Side-chain replacements in a nanobody directed at YafQ

The target is the mRNA interferase YafQ from Pseudomonadota: MARSVSLTNQFKRDIKKQAVQLATPQWIEVMNCLINALPMPAKYHNHPLKGEWVGCMDCHIKPDLVLIYEFDGDDELILHRLGSHSELSIA

The starting nanobody, numbered sequentially along its chain, is: QVQLVESGGGLVQAGGSLRLSCAASGRTVRIYVMGWFRQAPGKERDIVAAIFWPIDFIYYADSVKGRFTISRDNAKNTVYLQMNSLKPEDTAVYYCNATYYSKNGPYLMDSWGQGTQVTVSS

Computed backbone of the complex, before any changes:
Amino acid sequence: MARSVSLTNQFKRDIKKQAVQLATPQWIEVMNCLINALPMPAKYHNHPLKGEWVGCMDCHIKPDLVLIYEFDGDDELILHRLGSHSELSIA
Amino acid sequence: QVQLVESGGGLVQAGGSLRLSCAASGRTVRIYVMGWFRQAPGKERDIVAAIFWPIDFIYYADSVKGRFTISRDNAKNTVYLQMNSLKPEDTAVYYCNATYYSKNGPYLMDSWGQGTQVTVSS
Repeated sequence: MARSVSLTNQFKRDIKKQAVQLATPQWIEVMNCLINALPMPAKYHNHPLKGEWVGCMDCHIKPDLVLIYEFDGDDELILHRLGSHSELSIA
Repeated sequence: QVQLVESGGGLVQAGGSLRLSCAASGRTVRIYVMGWFRQAPGKERDIVAAIFWPIDFIYYADSVKGRFTISRDNAKNTVYLQMNSLKPEDTAVYYCNATYYSKNGPYLMDSWGQGTQVTVSS
């Protein structure tokens, strides 16, 4: 069953800088996987975060384009951040 | 496959308006992006405006912000581009594009319309 998608206010600010990325095959493939609960290809290096982002996942859309997201239950996908490693202050 | 049909192009004087339509038909698919691109003679095809699902984000190229408005009518499966305050540099063939997955297919696909000419005279 497909998930509903929610955006944080910070994510809405992030996508103004990254708007062109939303039309890329990489972005669309990741969204398709997350929304439809499909296996994420290994190239996206999907992994859990720690610290202040505990409960969230890190996904490398591109080598220096990171999506921070989480699931809220079985039916909601929350998008938190989109940006480079330095913009998001992560490694 | 999704079939896209554009309409609404034509000749208009600078400062005028046109409304382009792009009707999508075909098999049921999950569309992630629908938008408009344009190509002037001797130039590459450039994005003009797009609507991104599922995040309901709308993108405009800087050259058209404030003048063009993209919208959709889900009941008619149609995307529109309202073009106001047209300039001669907006002259181009305008193409509709949809980017999608087939219902059960694993591959990202896209479809392009045939294009509609927009000519803005000075």

All structures and changes in binding described here are computed predictions, not measurements.

1. The first mutant combines Y to G at position 32, in CDR1, with D to E at position 110, in CDR3, and the predicted result is improved binding. The starting nanobody cannot be placed reliably on YafQ, whereas the mutant can. Its G32 only grazes target I28, and its E110 makes no lasting contact. Removing the tyrosine ring may let the binder approach, but the two effects cannot be separated. Both replacements are carried forward.

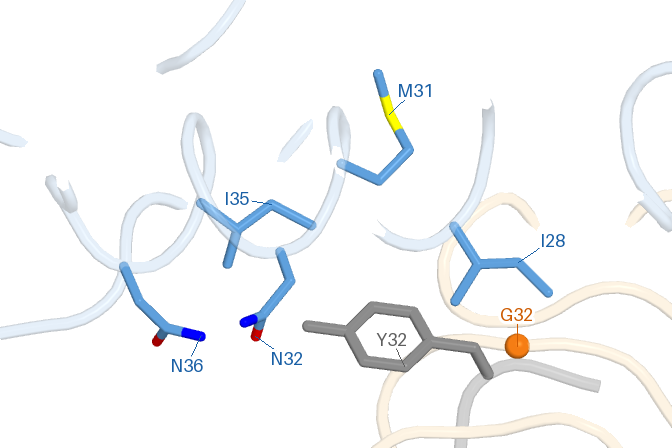
Y to G at position 32, with the old side chain in gray, the new residue in orange and target I28, M31, N32, I35 and N36 in blue. Each close-up shows one of several predicted models, with close polar atoms joined by dashes; the discussion ignores those that don't recur across predictions.

2. Introducing V to T at position 33, in CDR1, and Y to L at position 101, in CDR3, is predicted to disfavor binding. In the best design so far, V33 rests against target A23, while Y101 lies across I28, E29 and N32 on a target helix. The mutant has no dependable pose, so its contacts cannot show which replacement is responsible. Neither is kept.

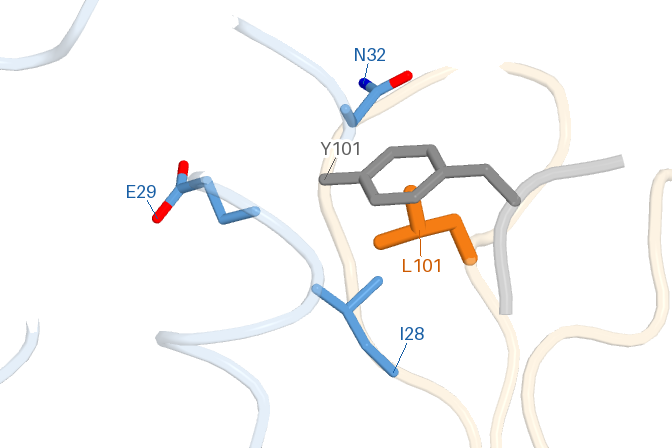
Y to L at position 101, beside target I28, E29 and N32.

3. Swapping Y to L at position 101 and L to P at position 108, both in CDR3, is expected to leave a far weaker binder. Beforehand, binder L108 meets target P25 and I28, next to the patch covered by binder Y101. Afterward, the nanobody's placement is again uncertain. Leucine at 101 is common to this mutant and the previous one, which casts suspicion on it without isolating it. The pair is discarded.

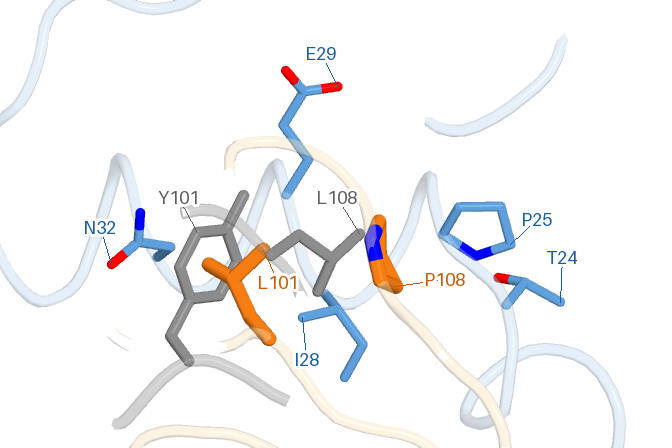
Y to L at position 101 and L to P at position 108, with target T24, P25, I28, E29 and N32.

4. With P to M at position 54, in CDR2, and L to P at position 108, predicted affinity comes out far ahead of the best design so far. Binder P54 reaches only target I35, whereas the longer, flexible methionine spans I28, M31, N32 and I35, a largely nonpolar helix face. Binder P108 keeps the leucine's partners and adds target E29. Elsewhere, framework I47 gains target A19 and V20 and binder F52 gains A19, while binder I31 leaves target N32 and I35, suggesting that the nanobody settles differently. Both replacements are retained.

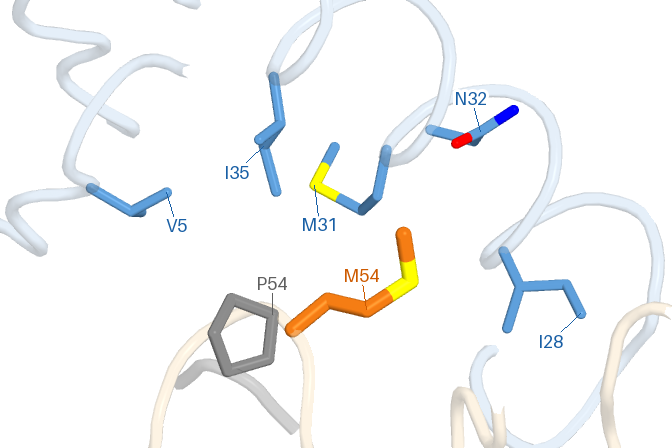
P to M at position 54, among target V5, I28, M31, N32 and I35.

5. For V to W at position 33, the computed verdict is much poorer binding. Tryptophan contacts target A23 just as valine does, and binder F52 and T99 even gain contacts with target W27 and P25, respectively. These contacts do not explain the loss, though the bulky indole may be hard to accommodate against the target loop. Valine stays.

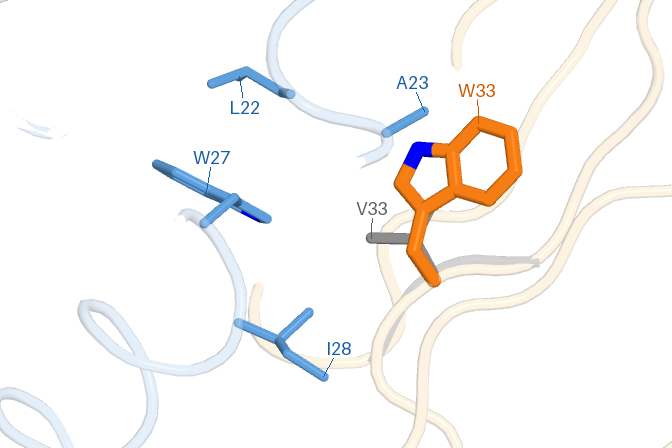
V to W at position 33, near target L22, A23, W27 and I28.

6. Within CDR3, T to V at position 99 together with P to G at position 106 favors binding in the prediction. Binder T99 touches target T24 and I28; valine, with a methyl in place of the hydroxyl, also engages the nonpolar A23 and P25. Position 106 has no persistent contact in either form, but binder Y101 gains a hydrogen bond to target N32, and binder Y107 now meets target P25 and E29. A better nonpolar match, a freer loop or both could be responsible. Both replacements are adopted.

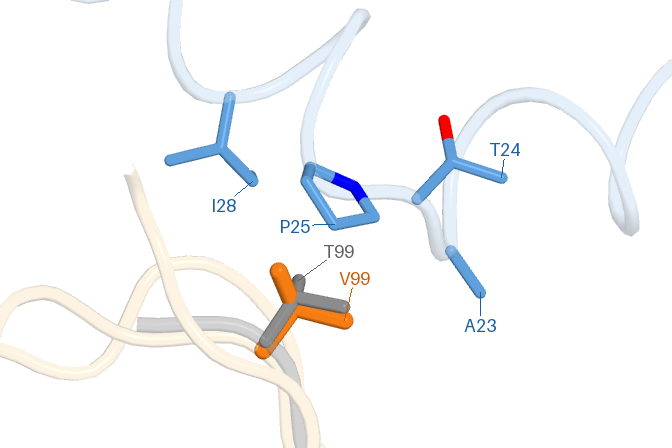
T to V at position 99, with target A23, T24, P25 and I28.

7. Reverting P to L at position 108 is predicted to make the nanobody a much weaker binder. Leucine touches the same target residues, P25, I28 and E29, yet binder V99 loses target A23 and binder Y107 loses target P25 and E29. This single replacement shows that proline matters in the present background, plausibly because its ring restricts the backbone and holds neighboring CDR3 residues in place. P108 is kept.

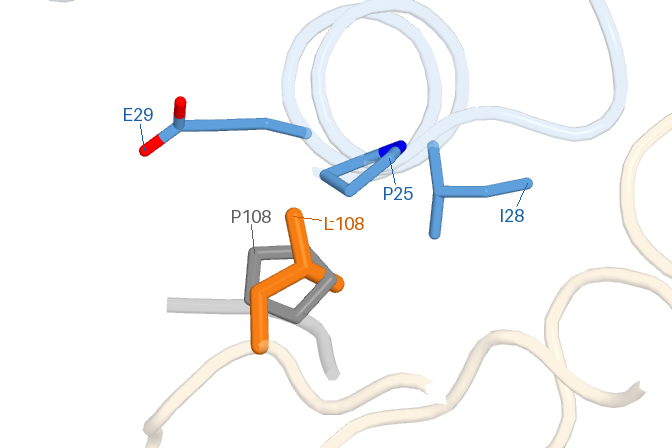
P to L at position 108, beside target P25, I28 and E29.

8. The modelled affinity of the mutant with F to A at position 57, in CDR2, and Y to G at position 107, in CDR3, falls behind the best design so far. Binder F57 covers target L7, K12 and I15, whose aliphatic portions suit a phenyl ring, while alanine scarcely reaches L7. Glycine gives up the tyrosine's contacts with target P25 and E29. Two aromatic side chains disappear at once, so the cost cannot be assigned to either. The mutant is set aside.

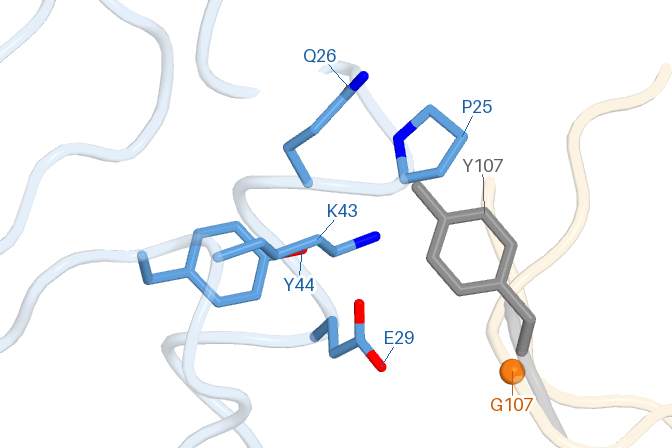
Y to G at position 107, with target P25, Q26, E29, K43 and Y44.

9. The prediction for M to W at position 54 is poorer binding. Tryptophan lies against the same target residues as methionine, I28, M31, N32 and I35, so the partners alone do not account for the difference. A rigid, flat ring may follow this helix surface less closely than a flexible chain does. Methionine remains.

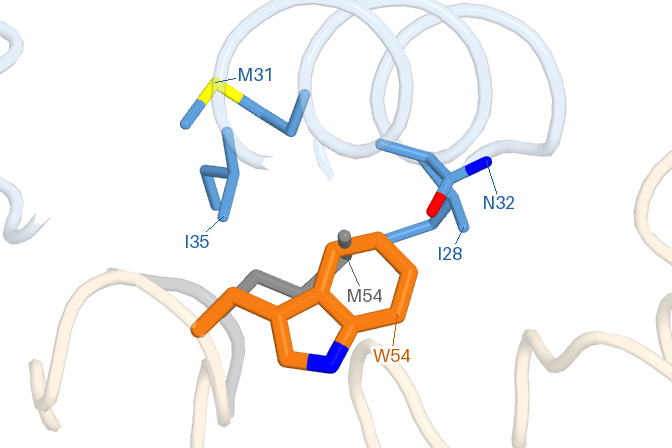
M to W at position 54, against target I28, M31, N32 and I35.

10. In CDR2, I to A at position 55 is computed to disfavor binding strongly. Isoleucine joins a hydrophobic cluster of target strand residues V5 and L7 and helix residue W27; alanine reaches only V5. Binder M54 also loses target I35, and binder F57 loses target I15. New contacts elsewhere, such as framework F37 with target V20, do not compensate. The isoleucine appears to anchor CDR2 and is retained.

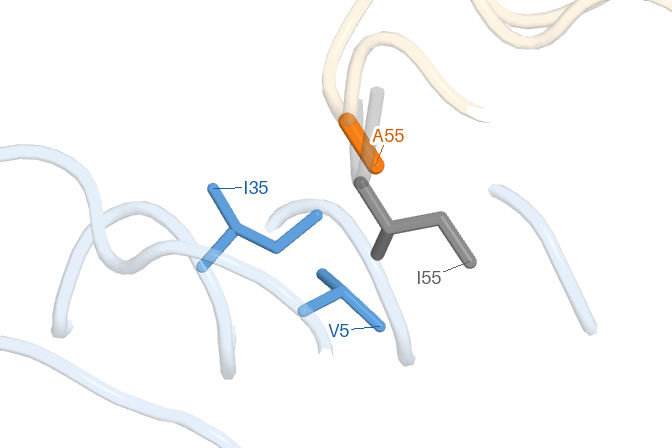
I to A at position 55, with the old binder laid onto the new pose, near target V5 and I35.

11. Exchanging M to I at position 54 is expected to give a weaker binder. Isoleucine preserves contact with target I28, M31 and I35 but not N32. Since both tryptophan and isoleucine fall short here, hydrophobicity alone seems insufficient, and methionine's unbranched, adaptable chain is the likelier advantage. The replacement is dropped.

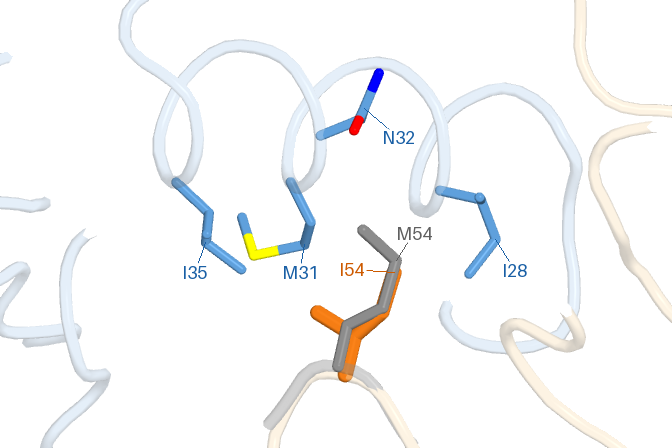
M to I at position 54, alongside target I28, M31, N32 and I35.

12. With Y to S at position 107, predicted affinity comes out about even with the best design so far. The tyrosine leans on target P25 and E29, whereas serine has no stable partner; binder V33 meanwhile picks up target I28. The ring thus appears dispensable. This points toward the loss of F57 as the problem in mutant 8, although glycine at 107 need not behave like serine. Y107 stays.

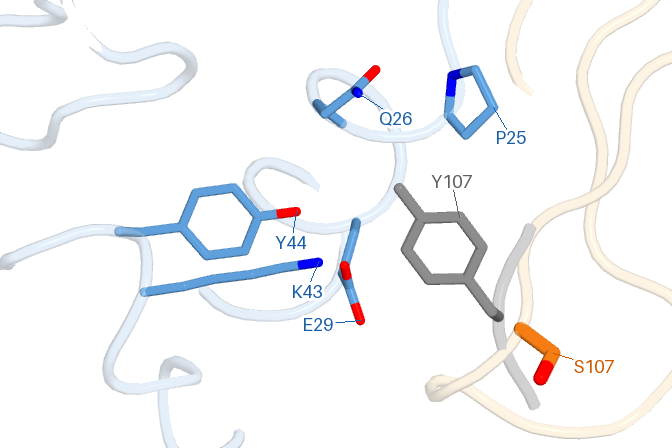
Y to S at position 107, with target P25, Q26, E29, K43 and Y44.

13. For G to L at position 32 with Y to D at position 107, the net prediction is essentially unchanged binding. Leucine makes fuller contact with target I28 than glycine does, while aspartate brings a negative charge close to target E29. Binder R30 and Y101 both lose their hydrogen bonds to target N32, but binder F37 and E110 gain target V20 and P25, respectively. Added packing may offset the polar penalties. Neither replacement is carried forward.

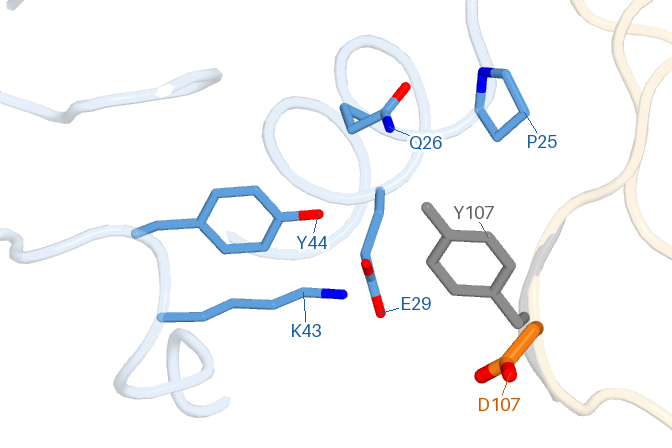
Y to D at position 107, with target P25, Q26, E29, K43 and Y44.

14. In CDR3, V to L at position 99 combined with Y to S at position 107 has a roughly neutral influence on predicted binding. Leucine meets the same target residues as valine, A23, T24, P25 and I28, and serine merely brushes target E29. Among other shifts, target N32 trades its hydrogen bond with binder R30 for a backbone hydrogen bond involving binder S102. As the serine replacement is neutral alone, position 99 seems to accept either aliphatic residue. The best design so far is unchanged.

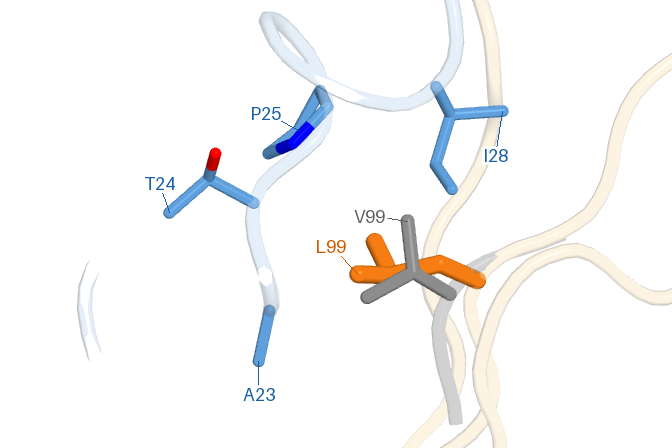
V to L at position 99, beside target A23, T24, P25 and I28.

15. Swapping V to T at position 33 alone is predicted to yield a stronger binder. Threonine is close to valine in shape and preserves the contact with target A23, while adding a hydrogen bond to the backbone of target L22. Its hydroxyl probably supplies a polar partner without demanding more room. This further implicates leucine at 101 in mutant 2, though the background has since changed. T33 is adopted.

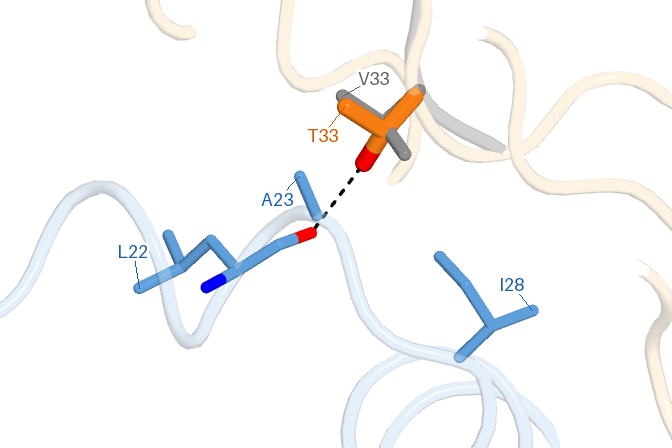
V to T at position 33, near target L22, A23 and I28.

16. The computed affinity for F to V at position 57 with Y to H at position 101 is about level with the best design so far. Valine keeps target I15 but gives up L7 and K12. Histidine still lies against target I28 and N32, without the tyrosine's hydrogen bond, and framework F37 gains target V20. Set beside the leucine mutants, this suggests that a flat ring at 101 matters more than the hydrogen bond. Neither replacement is taken up.

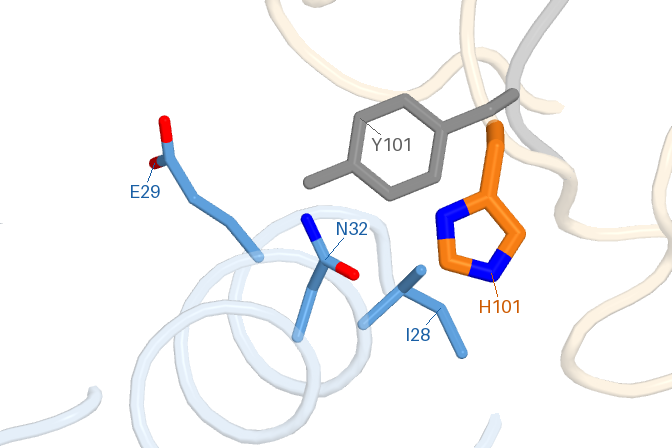
Y to H at position 101, beside target I28, E29 and N32.

17. For T to I at position 33 with F to H at position 52, in CDR2, the predicted outcome is much poorer binding. Isoleucine contacts target L22, A23 and I28 but cannot form the threonine's hydrogen bond. Histidine exchanges the phenylalanine's nonpolar contacts with target A19 and L22 for a hydrogen bond to target W27. Binder I55 also loses target L7 and W27, and binder F57 loses target K12, as though CDR2 were displaced. Either replacement could be responsible, and both are rejected.

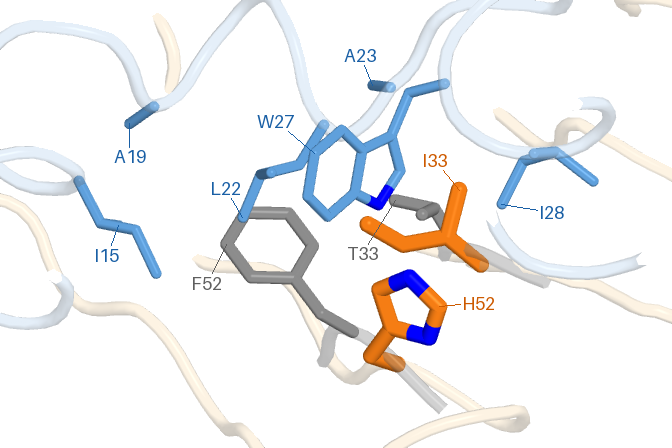
T to I at position 33 and F to H at position 52, among target I15, A19, L22, A23, W27 and I28.

The best design overall is mutant 15, which carries G32, T33, M54, V99, G106, P108 and E110 and is predicted to bind far better than the starting nanobody. Its sequence is: QVQLVESGGGLVQAGGSLRLSCAASGRTVRIGTMGWFRQAPGKERDIVAAIFWMIDFIYYADSVKGRFTISRDNAKNTVYLQMNSLKPEDTAVYYCNAVYYSKNGGYPMESWGQGTQVTVSS

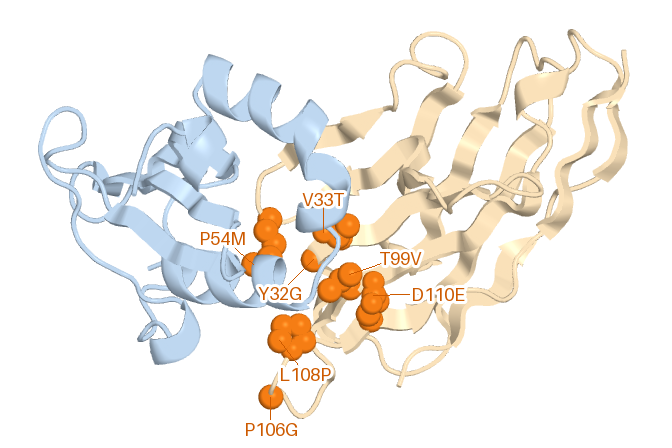
The whole final complex, with YafQ in pale blue, the nanobody in pale orange and side chains that differ from the start as orange spheres.

In this confidently modelled interface, the predictions favor mostly nonpolar coverage of YafQ by CDR2 and CDR3. The clearest preferences are a flexible methionine at binder position 54 along the target helix from I28 to I35, a substantial aliphatic residue at 55 against target V5, L7 and W27, proline at 108 beside target P25, and a compact threonine at 33 that bonds to the backbone of target L22. Evidence from paired replacements is less direct, but supports valine or leucine at binder position 99, an aromatic ring at 101, phenylalanine at 52 and a hydrophobic residue larger than alanine at 57. Position 107 is tolerant despite touching the target.

The predictions disfavor tryptophan at 33 or 54, isoleucine at 54, alanine at 55, leucine at 108 and probably leucine at 101. Several of these touch the same target residues as the side chains they replace, so a favorable design appears to depend on side-chain shape and loop conformation as well as on which residues it reaches.